Interface mutations in a nanobody designed against a bacterial UPF0235 protein

The starting design was a nanobody (VHH) modelled with all three complementarity-determining regions (CDRs) against the bacterial UPF0235 protein UX07_C0004G0031. All structures and binding effects described here were computed and would need confirmation by experiment.

Target sequence: MTKICLKVKPGARKNQVIKKEDGSFAVSVTAPPKKGKANKAVIRLLTDYFGIAKSKIRVISGATSKNKIAEVSDA

Starting nanobody: QVQLVESGGGLVRTGGSLRLSCAASGSTSGIAGFKWYRQAPGLQREWIATIFRDGNTKYASSVEGRFTGSRENEETVYLYLNNLEPEDTAVYYCEVYVLSLGRSYWGQGTQVTVSS

Structure prediction before any mutation:
């Protein structure tokens, strides 16, 4: 299990994942910050970024915050 | 540390087919999925396919229906390029992200050239 720090920008012009120098990820999603839509889009982008199944990623902290922690399983 | 080597590129006529391969070596147990990109002269590198750790695949709309990815094993994937057109001319790269190492690794690329 690996924990990753995310800084999320909902309602962005494009979907984007950028790994930052400090090891955190800047995640922009076009989805609005509403009814879990941004969180769902964030998980989808991370599955594409890492090439792992959606079931291997979940937000464990900051569900309503732009600063989130996700847990990634490589099992 | 992970090394990636792409191969299988070459010169092919319009409508032709190629099979690219990406072979990983080194500390490969932490590899999640494989991603394929291409870069045509003067253009930005473009994502074209992901071969997920579980064997599922996803494609960019520009290649869906023509390109097929498959996983041979944990260290080797293929990309089958069918119905190639001159616009597919590019250097094709594979990339992996290794979660345990916190970084990406890239191959050096393999050139695909499609002539009319």
């Amino acid at each position: 299990m690996t924990k990753i720090c995310l800084k999320v920008k909902p309602g962005a012009r494009k979907n984007q994942v950028i790994k930052k120098e400090d090891g955190s990820f800047a995640v922009s999603v076009t989805a609005p910050p509403k009814k879990g839509k941004a969180n769902k889009a964030v998980i989808r982008l991370l599955t594409d970024y890492f090439g792992i199944a959606k079931s291997k990623i979940r937000v464990i902290s900051g569900a309503t915050s732009k600063n989130k922690i996700a847990e990634v399983s490589d099992a | 540390q992970v090394q990636l080597v792409e191969s299988g590129g070459g010169l092919v006529r319009t409508g032709g087919s190629l099979r690219l391969s990406c072979a990983a070596s080194g500390s490969t147990s932490g590899i999640a999925g494989f991603k394929w990109y291409r870069q045509a002269p003067g253009l930005q590198r473009e994502w074209i396919a992901t071969i997920f750790r579980d064997g599922n695949t996803k494609y960019a709309s520009s290649v869906e229906g023509r390109f097929t990815g498959s996983r041979e094993n944990e260290e080797t994937v293929y990309l089958y390029l069918n119905n190639l057109e001159p616009e597919d001319t590019a250097v094709y790269y594979c990339e992996v992200y290794v979660l345990s190492l916190g970084r990406s690794y890239w191959g050096q690329g393999t050139q695909v050239t499609v002539s009319s």

Numbering ran sequentially along each chain, without an antibody scheme. The nanobody sat over the end of a target helix (Arg44 to Phe50), the following loop and nearby strands. In CDR1, Gly33 made a backbone-to-backbone hydrogen bond with target Phe50, while Lys35 lay against target Tyr49 and bonded to its backbone.

In CDR2, Phe52 covered target Asp48, Gly51 and Ile52, and Arg53 hydrogen-bonded to the target backbone at Gly51 and Asp74. Binder Lys58 rested on target Asp48 in a salt bridge, close to the like-charged target Arg44. In CDR3, Tyr97 contacted target Lys19, Phe25, Tyr49 and Phe50, Leu99 met target Phe50 and Val72, and the Gly102 backbone bonded to target Lys19. This design was the first reference, meaning the best design so far, on which each variant was built.

Carrying p.Arg53His, p.Lys58Tyr and p.Tyr97Val, the binder formed a weaker predicted interaction than the reference. No reliable pose emerged. Tyrosine could not keep the salt bridge to target Asp48, and valine was probably too small to cover the aromatic patch beneath binder Tyr97.

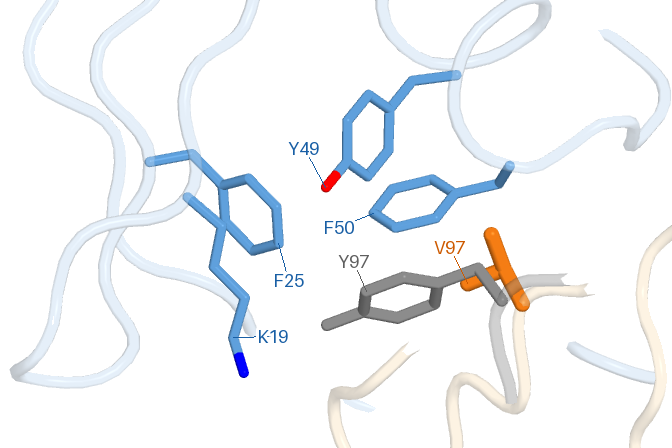
The p.Tyr97Val site, overlaid on the reference pose, with the old side chain gray, the new one orange and target Lys19, Phe25, Tyr49 and Phe50 blue. Each close-up shows one of several predicted models, with close polar atoms joined by dashes; the text follows the consensus of the predictions, so the two can differ.

Introduced into the reference, p.Arg53Gln, p.Lys58Tyr and p.Leu99Ile produced a loss in predicted binding. The new contacts were uncertain. Removing positive charges near target Asp48 and Asp74 may have mattered, as may the altered branching against target Phe50 and Val72.

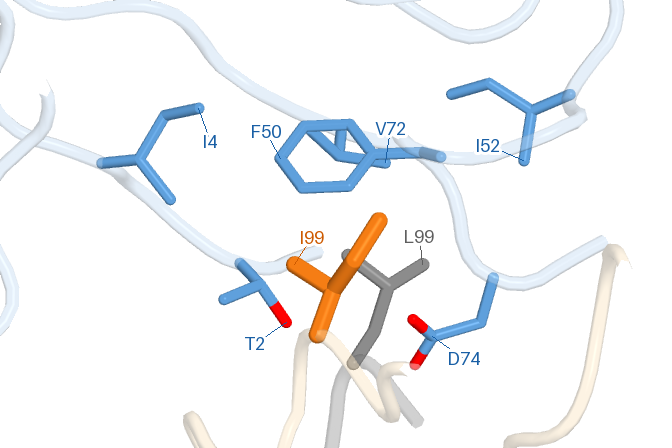
The p.Leu99Ile site with target Thr2, Ile4, Phe50 and Val72.

For the p.Arg53Gly and p.Gly102Phe variant, the interface was predicted to bind worse. Both original residues had hydrogen-bonded through their backbones, to target Gly51 and Lys19 respectively. Adding or removing glycine changes loop flexibility and could have disturbed those bonds, although no dependable structure showed this.

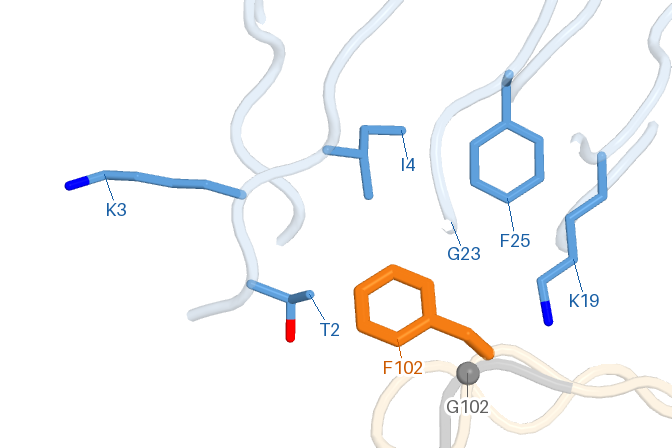
The p.Gly102Phe site with target Lys3, Lys19, Gly23 and Phe25.

With p.Phe52Tyr and p.Tyr97Phe, the modelled interaction was weaker than that of the reference. The pair added a hydroxyl near target Asp48 and removed one from the ring beside target Lys19. The binder could not be placed with confidence, so contacts did not explain the loss.

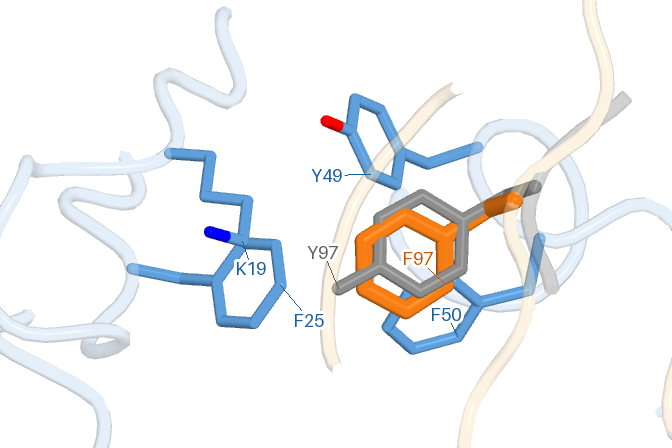
The p.Tyr97Phe site with target Lys19, Phe25, Tyr49 and Phe50.

Introducing p.Gly33Leu and p.Lys58His lowered computed binding and left the pose unresolved. Leucine may have crowded the close backbone approach to target Phe50, while histidine, shorter and mostly neutral, was probably a poorer partner than lysine for target Asp48.

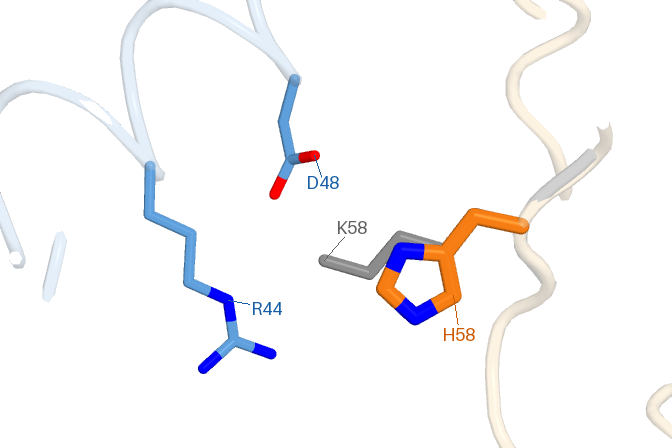
The p.Lys58His site, overlaid on the reference pose, with target Arg44 and Asp48.

The p.Phe52Tyr, p.Lys58Asn and p.Tyr97Leu variant was expected to bind worse, leaving the starting design as the reference. Its placement was uncertain, but it lacked both the charge that had paired with target Asp48 and the ring that had lain against target Phe25 and Phe50.

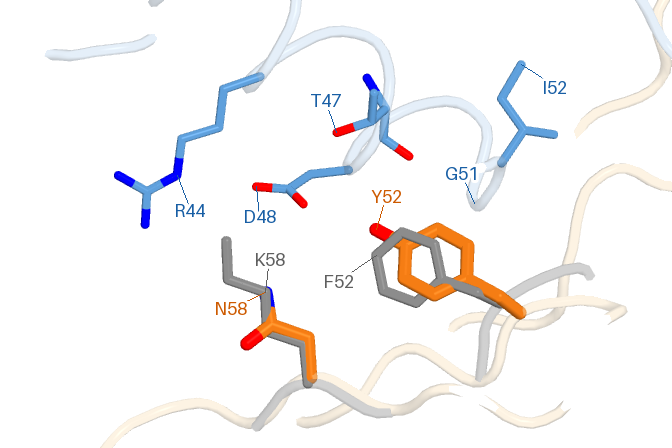
The p.Phe52Tyr and p.Lys58Asn sites, overlaid on the reference pose, with target Arg44, Asp48, Gly51 and Ile52.

Carrying p.Leu99Val and p.Gly102Arg, the binder formed a far stronger predicted interaction and became the reference. Valine kept leucine's contacts with target Phe50 and Val72 and added target Thr2. Arginine hydrogen-bonded to the backbone of target Lys3, replacing glycine's bond to target Lys19. Together they appeared to fit CDR3 against the target's N-terminal segment, though their contributions could not be separated.

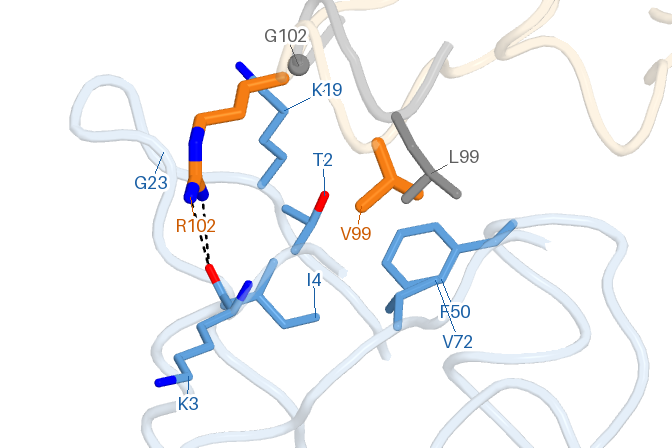
The p.Leu99Val and p.Gly102Arg sites with target Thr2, Lys3, Lys19, Phe50 and Val72.

Added to this reference, p.Ala32Leu, p.Phe52Tyr and p.Leu101Arg produced a large gain in predicted binding, and all were carried forward. Alanine had only grazed the target, whereas leucine reached target Ile52 and Asp74. Tyrosine preserved phenylalanine's ring contacts and added a hydrogen bond to target Asp48, whose carboxylate is a natural partner for a hydroxyl. Binder position 101 made no lasting contact before or after, while binder Arg102 settled against target Gly23. Because p.Phe52Tyr had also appeared in weaker variants, any benefit from it may have depended on the accompanying mutations.

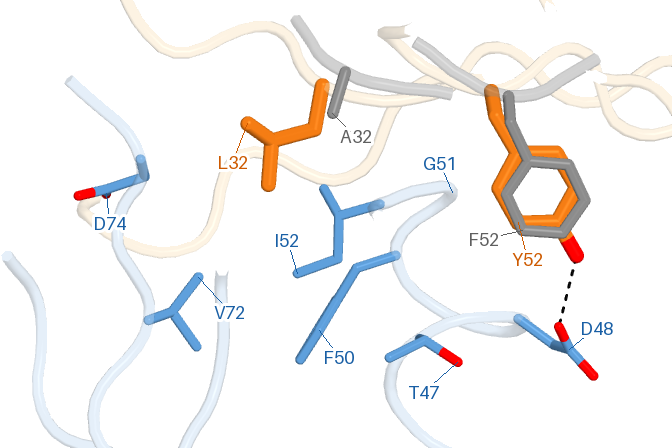
The p.Phe52Tyr and p.Ala32Leu sites with target Asp48, Gly51, Ile52 and Asp74.

For the p.Tyr52Lys, p.Tyr97Trp and p.Arg102Ile variant, the modelled interface bound far worse. Lysine formed a salt bridge with target Asp48 but gave up the ring's packing against target Asp48 and Ile52. Tryptophan kept the partners of binder Tyr97, and isoleucine touched target Gly23 and Phe25 while its backbone bonded to target Lys19. Elsewhere, the binder gained contacts with target Phe50, Gly51 and Asp74, but its Lys35 no longer lay against target Tyr49. The lost packing may have outweighed the additions.

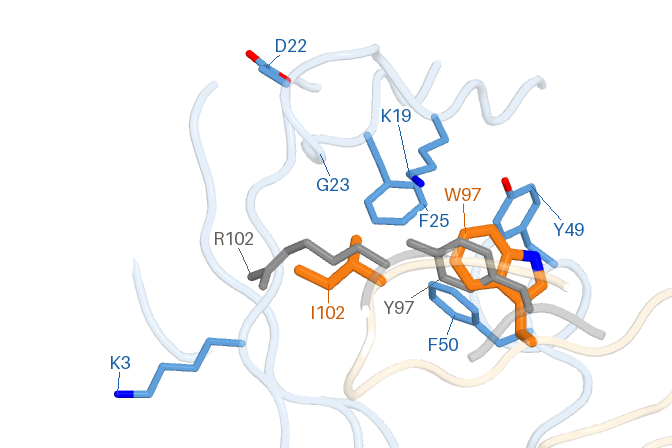
The p.Tyr97Trp and p.Arg102Ile sites with target Lys19, Gly23, Phe25, Tyr49 and Phe50.

With p.Tyr52His and p.Arg53Ser, the computed interaction was much weaker. Histidine retained only target Gly51 among tyrosine's partners, suggesting that the smaller ring could not span the site. Serine kept the backbone pairing with target Gly51 and bonded further to it, and binder Ser100 gained a backbone bond to target Asp74, but binder Arg102 left target Gly23.

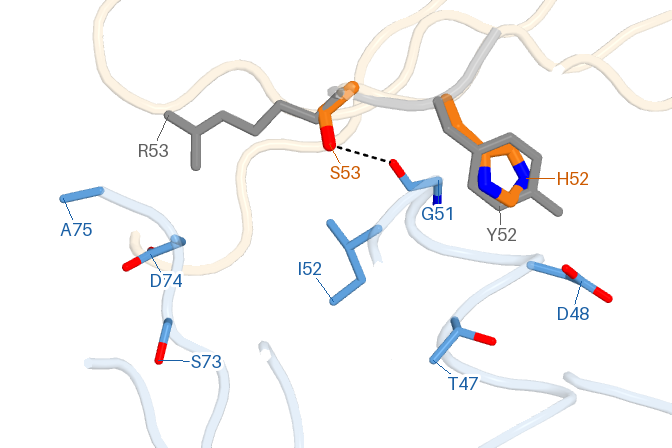
The p.Tyr52His and p.Arg53Ser sites with target Asp48, Gly51, Ile52 and Asp74.

Introduced into the reference, p.Gly33Leu and p.Tyr52His caused a large loss in predicted binding. No trustworthy pose resulted. Crowding beside target Phe50 and loss of tyrosine's bond to target Asp48 were plausible causes, consistent with the earlier variants carrying either mutation.

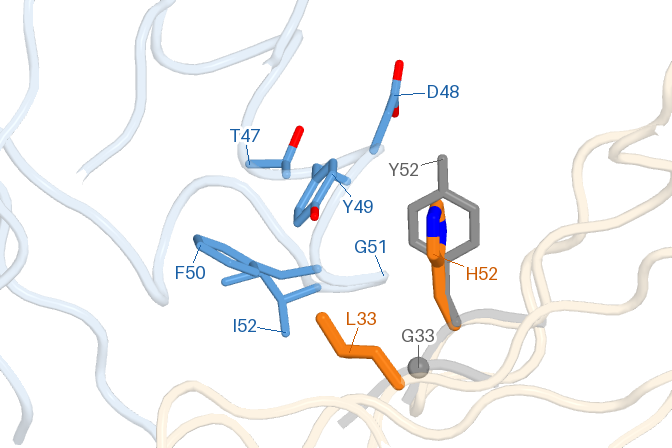
The p.Tyr52His and p.Gly33Leu sites, overlaid on the reference pose, with target Asp48, Phe50, Gly51 and Ile52.

The p.Ser29Leu, p.Thr50Ser and p.Arg102Ser variant was predicted to bind far worse, with its geometry undetermined. Binder Ser29 had only brushed target Asp74, as binder Thr50 had target Asp48 and Gly51. Shortening the arginine that lay against target Gly23 was one possible cause.

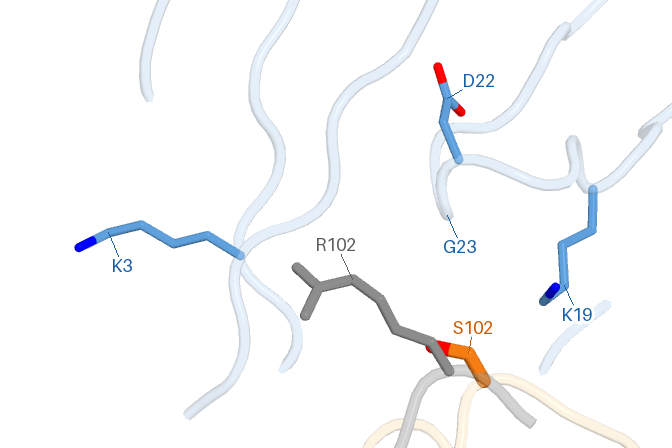
The p.Arg102Ser site with target Lys3, Lys19, Asp22 and Gly23.

Carrying p.Val99Lys and p.Ser100Asp, the binder formed a much weaker modelled interaction and had no well-defined pose. In the reference arrangement, lysine would have brought a charge against the nonpolar target Phe50 and Val72, and aspartate might have been repelled by target Asp74.

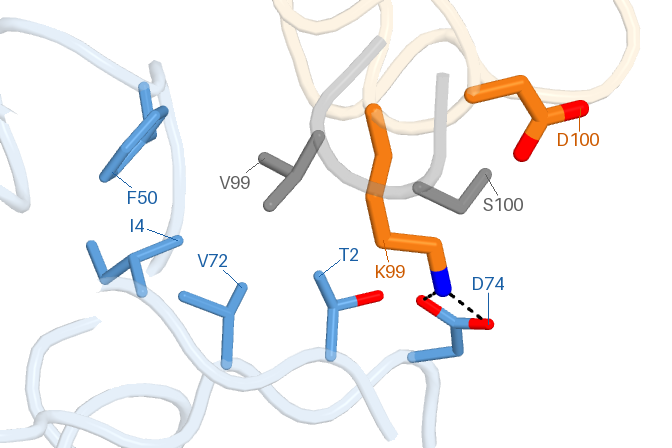
The p.Val99Lys and p.Ser100Asp sites with target Thr2, Phe50, Val72 and Asp74.

Introducing p.Gly30Arg and p.Lys35Met sharply reduced computed binding. The glycine had made only marginal contact with target Asp74, whereas the lysine had hydrogen-bonded to the backbone of target Tyr49. Methionine's side chain cannot donate such a bond, although the pose was too uncertain to confirm this explanation.

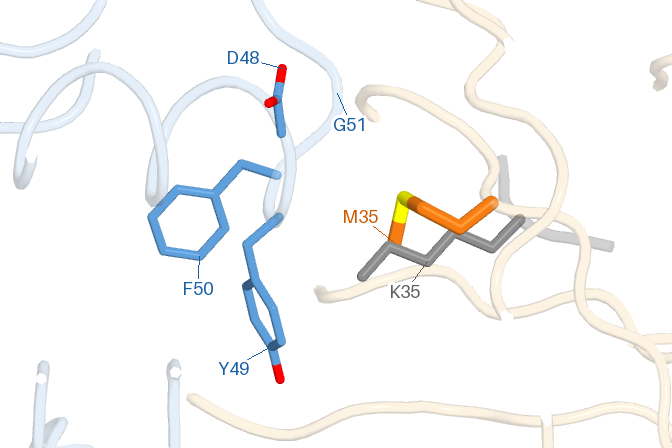
The p.Lys35Met site with target Asp48, Tyr49, Phe50 and Gly51.

For the p.Val98Ile and p.Ser100Arg variant, the interface was predicted to bind better, and this design became the reference. Arginine rested against target Thr2, which serine had scarcely reached, so its length may have helped. Binder position 98 had no persistent target contact with either side chain, and binder Val99 lost its contact with target Val72.

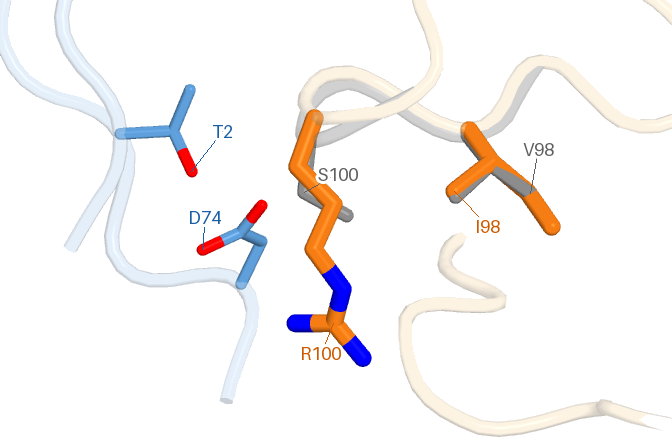
The p.Ser100Arg and p.Val98Ile sites with target Thr2 and Asp74.

With p.Tyr52Arg, p.Asp54Glu and p.Arg100Lys, the predicted interaction was far weaker than that of the reference. Binder Arg52 formed a salt bridge with target Asp48 and still touched target Gly51, but lost target Ile52. Glutamate reached target Ile52 and Ala53 and bonded to the latter's backbone, where aspartate had hardly made contact. Binder Lys100 stayed on target Thr2, and binder Lys58 gained packing against target Asp48. Charge pairing again seemed a poor substitute for the tyrosine ring.

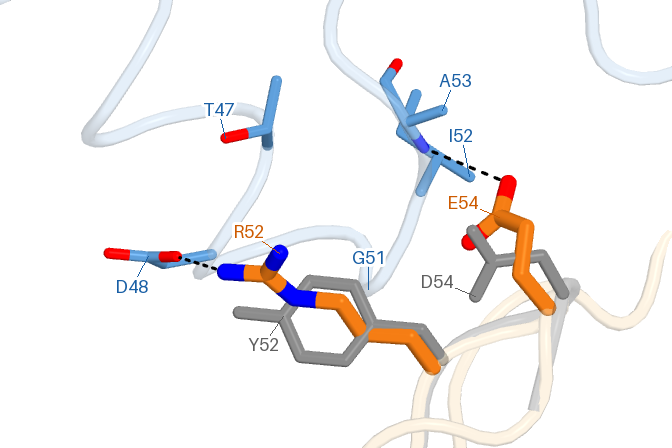
The p.Tyr52Arg and p.Asp54Glu sites with target Asp48, Gly51, Ile52 and Ala53.

Introduced into the reference, p.Leu32Asn, p.Val99Gly and p.Arg100Ala produced a large loss in expected binding. The original side chains had together covered target Thr2, Phe50, Ile52 and Asp74. None of the smaller or more polar replacements held a stable contact, and the binder adopted a different pose, suggesting that this packing had helped to orient it.

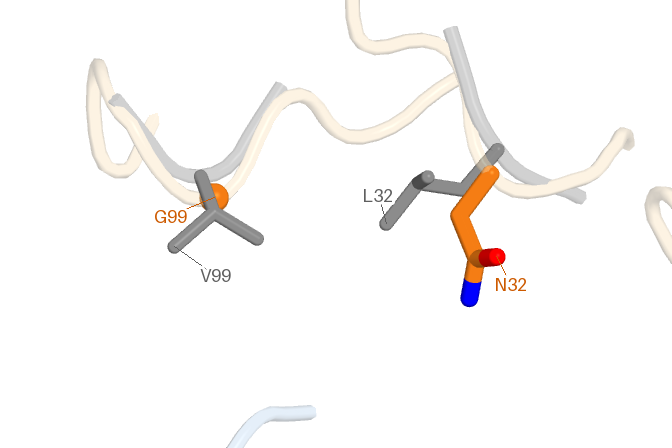
The p.Leu32Asn and p.Val99Gly sites, with the reference binder overlaid on the new pose and no target residue near enough to draw.

The best design overall carried p.Ala32Leu, p.Phe52Tyr, p.Val98Ile, p.Leu99Val, p.Ser100Arg, p.Leu101Arg and p.Gly102Arg. Its interface was modelled with confidence, and it was predicted to bind far better than the starting nanobody.

Final sequence: QVQLVESGGGLVRTGGSLRLSCAASGSTSGILGFKWYRQAPGLQREWIATIYRDGNTKYASSVEGRFTGSRENEETVYLYLNNLEPEDTAVYYCEVYIVRRRRSYWGQGTQVTVSS

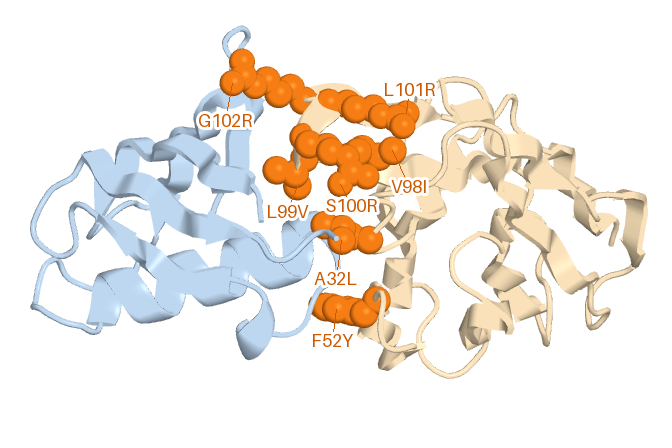
The final complex, with the target pale blue, the binder pale orange and the side chains that differ from the start as orange spheres.

The predictions favored a binder that wrapped the end of the target helix in ring and aliphatic side chains. Binder Tyr52 spanned target Asp48, Gly51 and Ile52, and binder Tyr97 covered target Lys19, Phe25 and Phe50, with the nonpolar binder Leu32 and Val99 also closing around target Phe50. The binder's polar anchors were Gly33 and Arg53 for backbone pairing, Lys35 for the backbone of target Tyr49, and Lys58 for the charge of target Asp48. Long arginine side chains at binder positions 100 and 102 were favored at the rim, near target Thr2 and Gly23.

The predictions disfavored variants with bulk at binder position 33, histidine or a charged residue at 52, a polar residue at 32, lysine or glycine at 99, or replacement of binder Lys35, Arg53, Lys58 or Tyr97. Since every variant combined mutations, these preferences for individual positions remained inferences.